The target was a KTSC domain-containing protein from Burkholderiales, and the sequence used may represent one domain of it.

Target sequence: MPKTYAAPAAFSTKPYVAIPTTPVESHQVAAIGYDAERRTLEVTFTRSPGHIYQYPNVAPEVHTAFMAAESKGKYFGEHIKPLAFDKFPAPVAA

The binder was a helical miniprotein of 94 residues, with this starting sequence: SIEMVYDGVIRSVQRAKKKARNKREAIEAFDRIANRVLEIPGLPEDQKDILDDILNDGMDMAEDAKTERDVKKVFRKIIENLKTAKQQTLAAMQ

Folding the sequences together gives this model.
């Protein structure tokens, strides 16, 4: 069966609760952050600066491994990309 | 036009396939092509997202390439994916 290329995911209707992120060196991943209380990973991407992705139910050891990965893009594709996520528009700067 | 964009990206990937000999060169080529897609004036966001996803898949697959043969295999797969996305996009526009 031929692969189907889906339309982009819709923005979440949930309220956005910001998570501080740290820039990383990657062709694909721009920044990574983690909220241990909510067990939620936040990721932004180099070619989609207006979009924020939050992955709930992510264990802290996954965040640690992601930050330690030699290739953030490959780690993301193998371990994070398949997970459920909420997508948010980037907040407008005040 | 959208058809010309897809054909241009396919041609760029075909040219890069002829030159790339290892995973680093493949990853850099996919990254460079992805960045040029971002700069195409008037390209709809859903099309930018589809093209970016395919080219990021190329970078991810190339991370596992160990030989020049592996690299060429990655390029062939990405070219096939681009052609599939082109066909689906053009069909959806009719």
């Amino acid at each position: 069966m031929p692969k189907t290329y889906a339309a982009p995911a819709a923005f979440s209707t949930k309220p956005y609760v910001a998570i501080p992120t740290t820039p990383v060196e990657s062709h694909q991943v721009a920044a990574i952050g983690y909220d241990a209380e909510r067990r939620t990973l936040e990721v932004t991407f180099t070619r989609s600066p207006g979009h924020i992705y939050q992955y709930p139910n992510v264990a802290p050891e996954v965040h640690t491994a992601f930050m330690a990965a030699e290739s953030k893009g490959k780690y993301f594709g193998e371990h994070i990309k398949p997970l459920a996520f909420d997508k948010f528009p980037a907040p407008v700067a005040a | 036009s959208i058809e010309m964009v897809y054909d241009g990206v396919i041609r760029s990937v075909q040219r890069a396939k002829k030159k790339a000999r290892n995973k680093r060169e493949a990853i850099e080529a996919f990254d460079r092509i992805a960045n040029r897609v971002l700069e195409i004036p008037g390209l709809p966001e859903d099309q930018k997202d589809i093209l970016d996803d395919i080219l990021n898949d190329g970078m991810d697959m190339a991370e596992d390439a160990k030989t020049e043969r592996d690299v060429k295999k990655v390029f062939r797969k990405i070219i096939e994916n681009l052609k599939t996305a082109k066909q689906q996009t053009l069909a959806a526009m009719q």

The site consisted largely of loops. The target's N-terminal segment offered Tyr5 and Pro8 as surfaces to lie against, while Lys3, Arg47, Lys81 and the helical Lys74 supplied positive charge. Binder helix 2 met target His27 and Arg47, the acidic helix 3 spanned the site, and helix 4 lay beside the N-terminal segment. All structures and changes in binding described here were computed, and none was checked by experiment. Each variant was made from, and compared with, the best design so far, called the baseline.

Owing to M59G and D64S, the complex was predicted to weaken. In the baseline, binder Met59 grazed target His27 and Arg47, and binder Asp64 formed a salt bridge with target Lys74. The variant could not be placed reliably on the target. Losing the charge pair, or loosening helix 3 with a glycine, might have been responsible, and the starting design was retained.

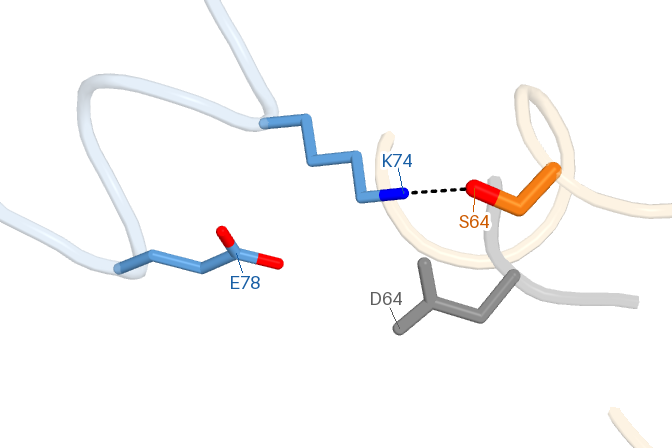
The D64S mutation beside target Lys74 and Glu78, with the old side chain in gray, the new one in orange and target residues in blue. Dashes in these pictures mark polar contacts in a single prediction; the text counts only contacts that most of the models share.

The pair A34I and E63K was flagged as probably far looser than the baseline, and was dropped. Binder Ala34, in helix 2, had rested against target Arg47, and binder Glu63, in helix 3, against target Lys74. No dependable model of the new complex emerged, but crowding of the arginine and repulsion between lysines were both plausible.

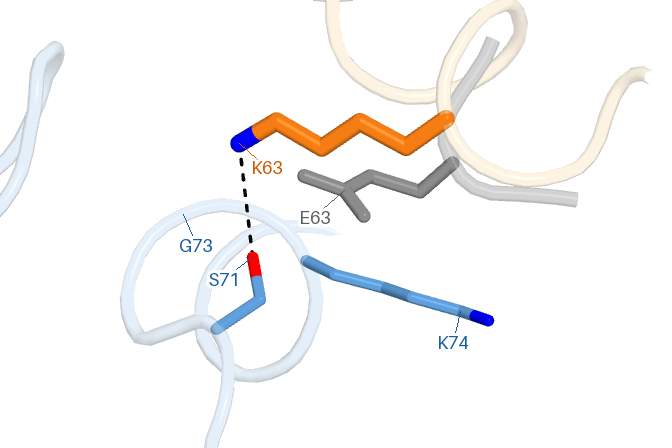
The E63K mutation with target Ser71, Gly73 and Lys74.

For the I50Y and N56F variant, the predicted strength of binding shrank sharply. In binder helix 3, Ile50 had touched target Tyr5, while Asn56 had lain against target Gln28 and hydrogen-bonded to target Arg47. The variant's binding geometry was uncertain, though the aromatic rings may have been too bulky and phenylalanine could not have kept that hydrogen bond. Neither mutation was kept.

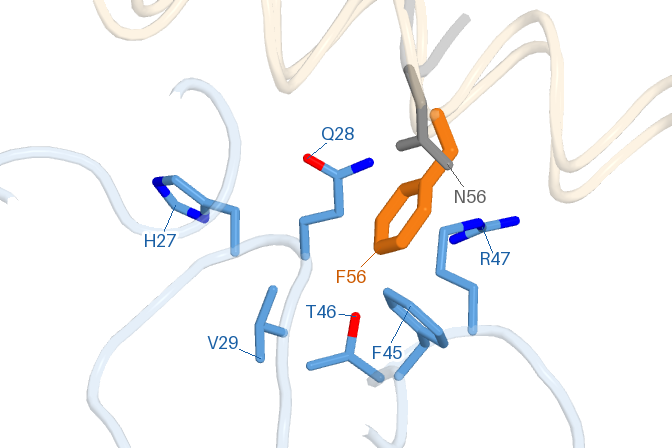
The N56F mutation among target residues including His27, Gln28 and Arg47.

Relative to the baseline, D60N strengthened the modelled association with the target. Binder Asp60, in helix 3, had hydrogen-bonded to target Gln28. Asparagine preserved that bond, settled against target Gly73 and Lys74, and hydrogen-bonded to their backbone. An amide is nearly the same size as a carboxylate but can donate hydrogen bonds as well as accept them, which probably suited this stretch of main chain. The variant became the baseline.

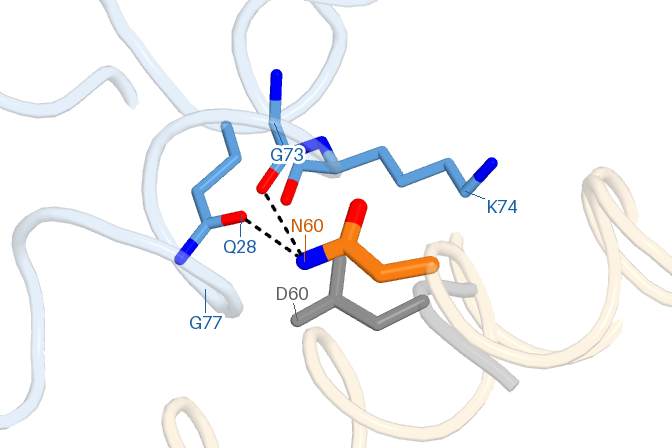
The D60N mutation with target Gln28, Gly73, Lys74 and Gly77.

Next came D64I, and the computed affinity worsened. Binder Asp64, in helix 3, had paired with target Lys74 despite lying close to the target's like-charged Glu78. Isoleucine still touched the lysine but could not form the salt bridge, and binder Asn35 lost its hydrogen bond to target Arg47. The attraction apparently outweighed the nearby repulsion, and aspartate stayed.

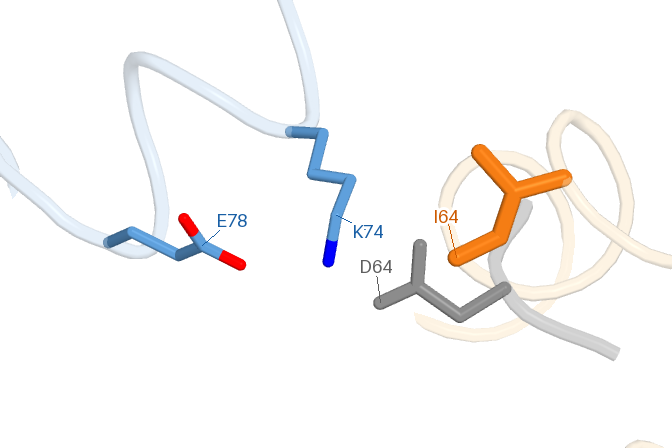
The D64I mutation with target Lys74 and Glu78.

After D52N and N81I, the predicted affinity was lower. In binder helix 3, the salt bridge from Asp52 to target Arg47 gave way to a hydrogen bond. In helix 4, Ile81 stayed against target Tyr5 without the hydrogen bond that asparagine had made. That tyrosine gained contact with binder Asp53 and Asp57 but lost binder Thr84 and Ala85. Either mutation could have carried the cost, and both were set aside.

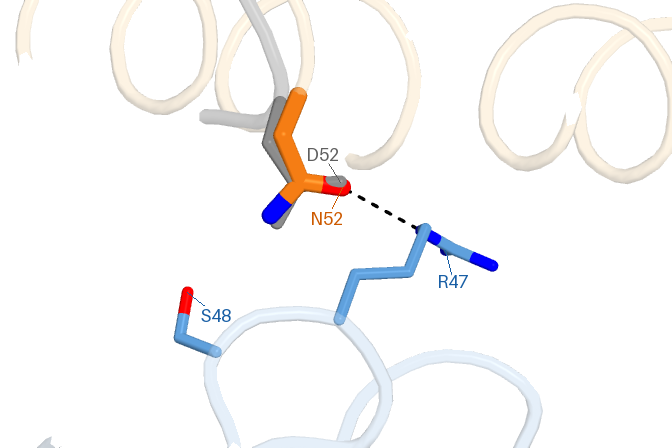
The D52N mutation with target Arg47 and Ser48.

Owing to Q88V, the modelled complex weakened. Binder Gln88, in helix 4, had touched target Thr4 and hydrogen-bonded to the backbone of the flanking Lys3 and Tyr5. The short, nonpolar valine made no lasting contact, and binder Asp57 also lost its salt bridge to target Lys3. Glutamine seemed to help hold the N-terminal segment in this baseline, which was left unchanged.

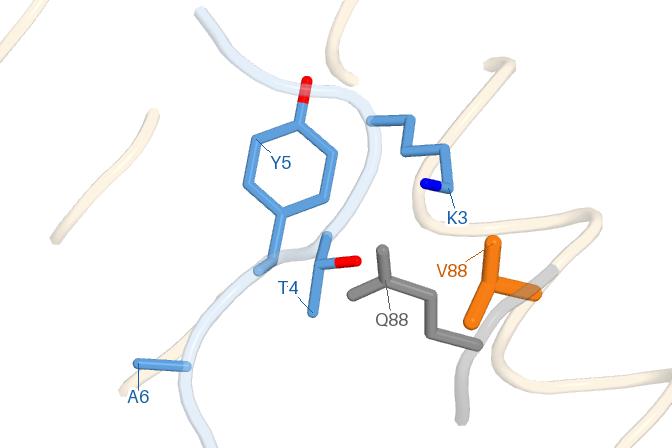
The Q88V mutation with target Lys3, Thr4, Tyr5 and Ala6.

The mutation E45D was flagged as probably indistinguishable from the baseline in predicted binding. Binder Glu45, in helix 3, had only brushed target His51, and the shorter aspartate had no persistent partner. With the charge conserved at the edge of the interface, little seemed to be at stake. The mutation was not carried forward.

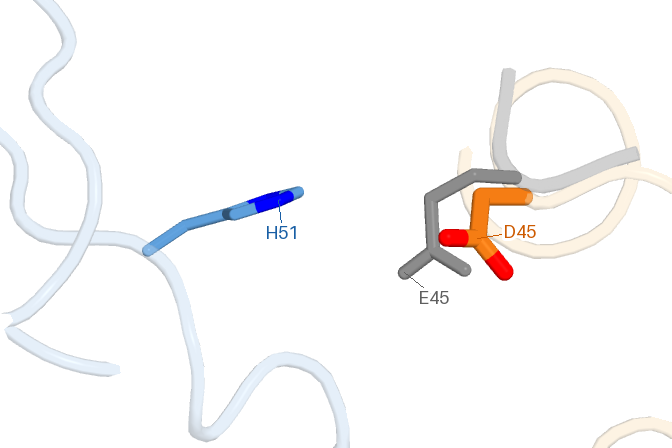
The E45D mutation with target His51.

For the D64Y variant, the computed strength of binding fell. Tyrosine lay against target Lys74 and Glu78 and hydrogen-bonded to the latter, but the salt bridge was gone. Binder Met59 also lost contact with target His27, and binder Asn60 no longer nestled against target Gly73 and Lys74. As with isoleucine, relief from repulsion did not appear to repay the losses, and the baseline stood.

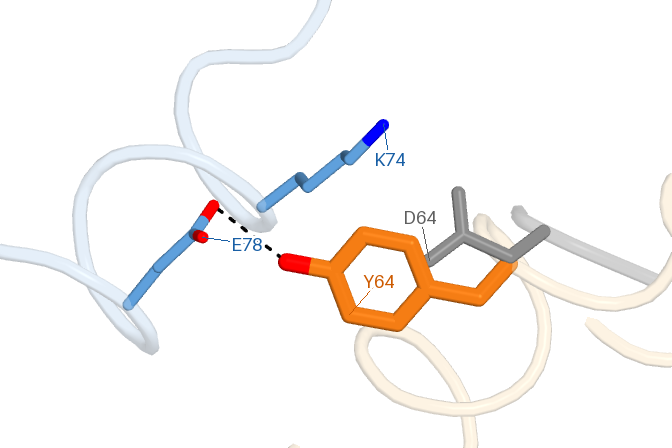
The D64Y mutation with target Lys74 and Glu78.

Relative to the baseline, D53E with D64Y greatly weakened the predicted association. Binder Asp53, in helix 3, had formed a salt bridge with target Lys81. Glutamate kept it and also reached target Lys3 and Tyr5, while binder Tyr64 again gave up the charge pair with target Lys74. The drop exceeded that for D64Y alone, suggesting that the longer acid added a cost, although its contacts did not show why. The pair was discarded.

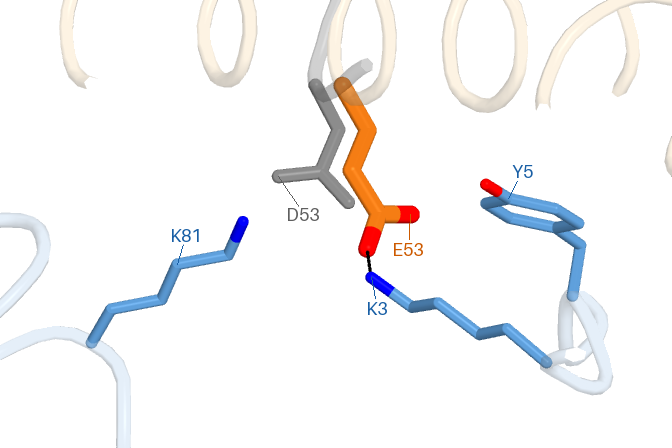
The D53E mutation with target Lys3, Tyr5 and Lys81.

Next came D49M with A85Q, and the computed affinity improved greatly. Binder Asp49, in helix 3, had formed a salt bridge with target Lys87, whereas methionine lay against target Pro8 and His51. In helix 4, Gln85 only skimmed target Tyr5, where alanine had sat closely. That tyrosine gained contact with binder Asp53 and Asp57 and lost binder Ile50 and Thr84. A flexible, nonpolar side chain plausibly suited the proline and histidine rings, but neither mutation was tested alone. Both entered the baseline.

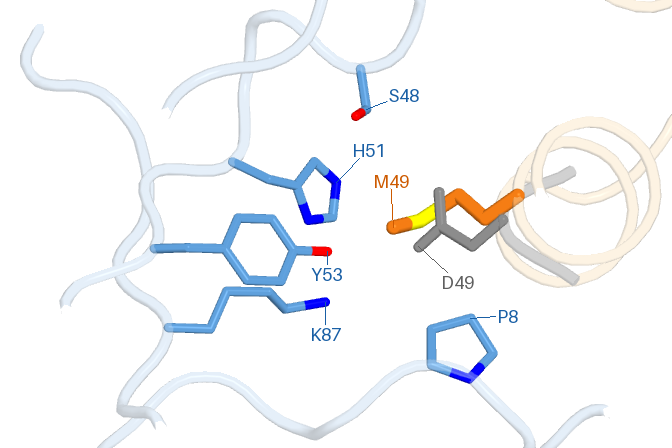
The D49M mutation with target Pro8, Ser48, His51, Tyr53 and Lys87.

After N35K and M59I, the expected affinity was much lower. Binder Asn35, in helix 2, had hydrogen-bonded to target Arg47, while lysine merely touched it and brought a like charge alongside. In helix 3, Ile59 contacted target His27 as methionine had. Among other shifts, binder Asp57 lost its salt bridge to target Lys81, and binder Asn60 its bond to the backbone of target Lys74. The disturbance seemed to spread across the interface, and the variant was rejected.

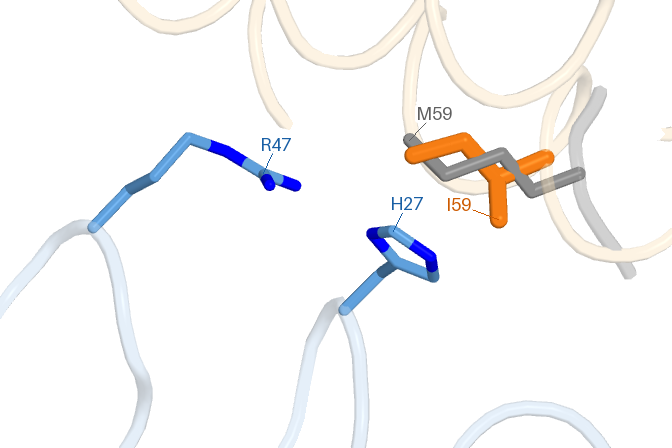
The M59I mutation with target His27 and Arg47.

Owing to D46I and D53F, the complex was predicted to weaken severely. In binder helix 3, Asp46 had rested on target Pro8, and Asp53 had touched target Tyr5 while pairing with target Lys81. No trustworthy arrangement was obtained for the variant, so the loss of that salt bridge to a bulky ring was only a possible cause. Both aspartates were retained.

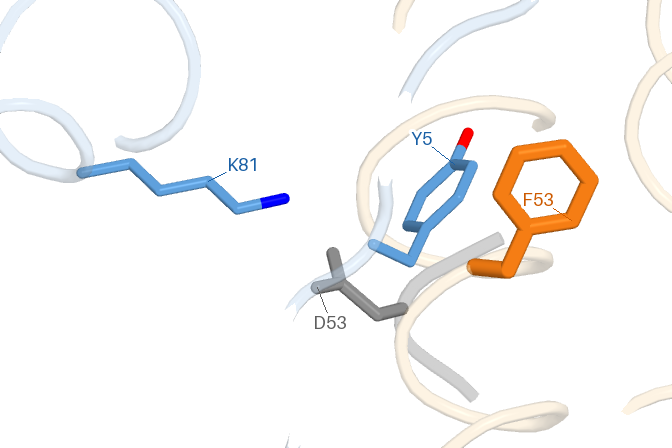
The D53F mutation, with the variant laid onto the earlier design's pose, beside target Tyr5 and Lys81.

The pair E80A and Q88V was flagged as probably tighter in predicted binding, and became the baseline. In binder helix 4, Ala80 fitted against target Pro2, which glutamate had scarcely touched, and Val88 brushed target Thr4. Binder Ile50 also met target Ala7, and binder Gln85 closed onto target Tyr5. Q88V had been unfavorable earlier, but by this stage Gln88 had no stable contact to lose. A small nonpolar residue beside the proline may have supplied the gain, though the two contributions were not separated.

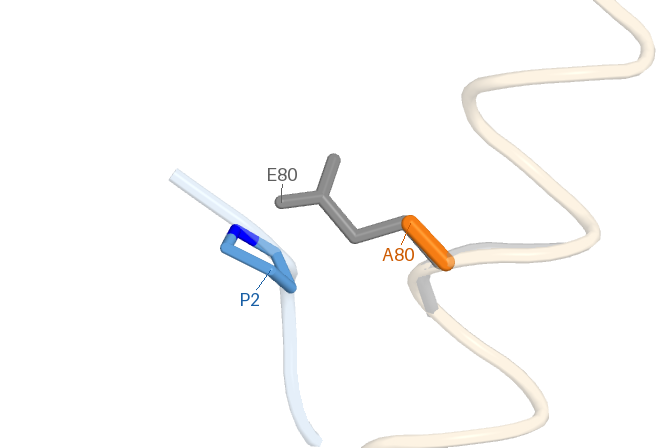
The E80A mutation with target Pro2.

For the D31P and E63S variant, the modelled strength of binding declined. Binder Pro31 still touched target His27 but lacked aspartate's salt bridge to target Arg47, which also lost its hydrogen bond with binder Asn35. Binder Ser63 hardly reached target Lys74, whereas glutamate had lain against both that residue and target Ser71. Proline may also have strained helix 2. Neither mutation was adopted.

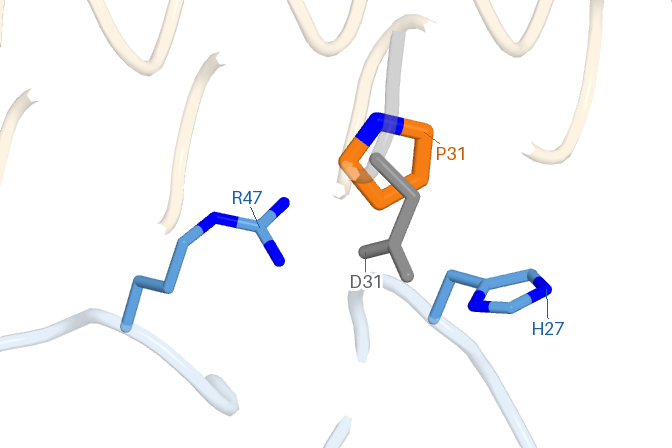
The D31P mutation with target His27 and Arg47.

Relative to the baseline, N35T with N81T markedly weakened the computed association. Binder Thr35 only grazed target Arg47, with no hydrogen bond. Binder Thr81 stayed against target Tyr5 but lacked asparagine's hydrogen bonds to that residue and to the backbone of target Lys3. Threonine, although polar, was probably too short to stand in for these amides, and both asparagines stayed.

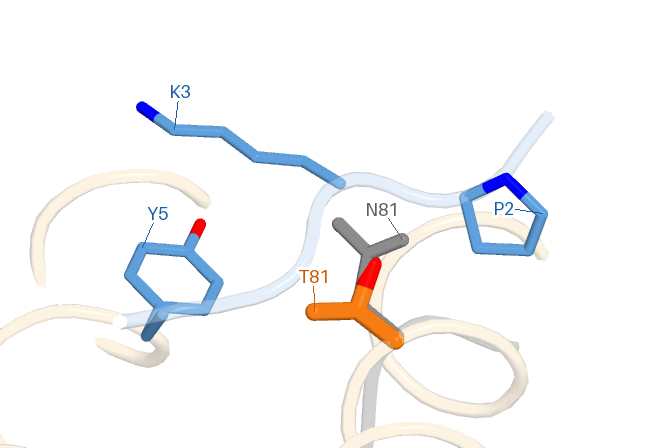
The N81T mutation with target Pro2, Lys3 and Tyr5.

Next came N60L, and the predicted affinity worsened greatly. Leucine touched target Lys74 and Gly77 but could not reproduce the hydrogen bonds from binder Asn60 to target Gln28 and the backbone of Gly73 and Lys74. A new hydrogen bond from binder Glu63 to target Ser71 did not compensate. Together with the aspartate comparison, this pointed to a preference for the amide itself, and asparagine was kept.

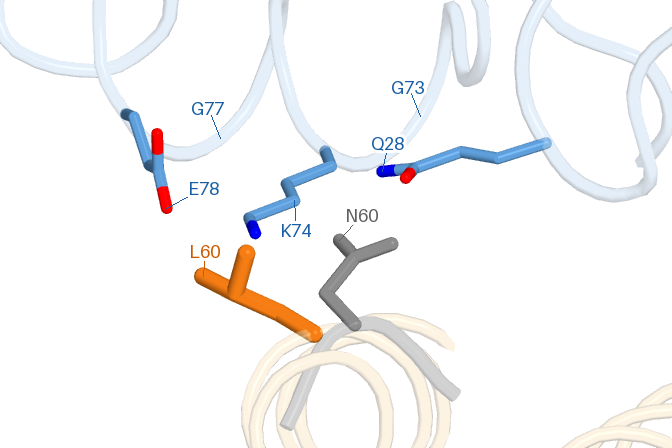
The N60L mutation with target Gln28, Gly73, Lys74, Gly77 and Glu78.

The best design of the series carried D49M, D60N, E80A, A85Q and Q88V. Its interface was modelled with confidence, and it was predicted to bind far better than the starting design.

Final sequence: SIEMVYDGVIRSVQRAKKKARNKREAIEAFDRIANRVLEIPGLPEDQKMILDDILNDGMNMAEDAKTERDVKKVFRKIIANLKTQKQVTLAAMQ

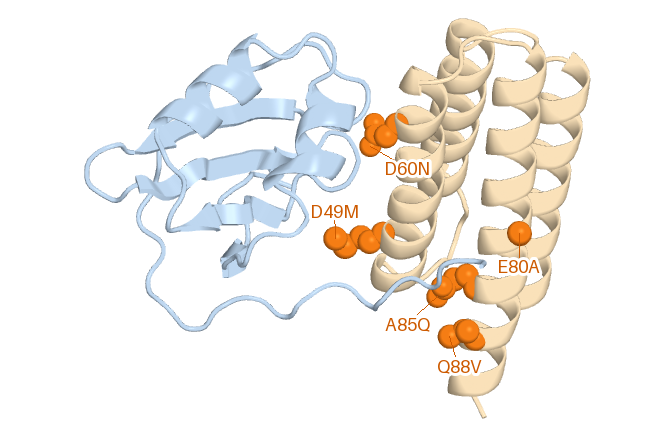
The whole final complex, with the target in pale blue, the binder in pale orange and the side chains that differ from the start as orange spheres.

The predictions favored a binder that met the target's basic residues with acids. Binder Asp31 and Asp52 paired with target Arg47, binder Asp53 and Asp57 with target Lys81, and Asp57 with target Lys3 as well. Binder Asp64 was preferred to isoleucine or tyrosine opposite target Lys74, even with an acidic neighbor on the target. Amides were favored where hydrogen bonds were available, most clearly at binder Asn60, facing target Gln28 and the backbone of Gly73 and Lys74. Paired mutations suggested the same for binder Asn35 and Asn56 at target Arg47, and for binder Asn81 at target Lys3 and Tyr5.

Nonpolar side chains appeared to suit the target's prolines, with binder Met49 against Pro8 and His51 and binder Ala80 against Pro2, although each arrived with a second mutation. Glutamine at binder position 88 seemed worth keeping only while it bonded to the target's backbone. The predictions disfavored replacing the central polar contacts with hydrophobic bulk and, on the weaker evidence of paired mutations, lengthening binder Asp53, placing lysine beside the target's positive charges, or putting glycine or proline into the interface helices.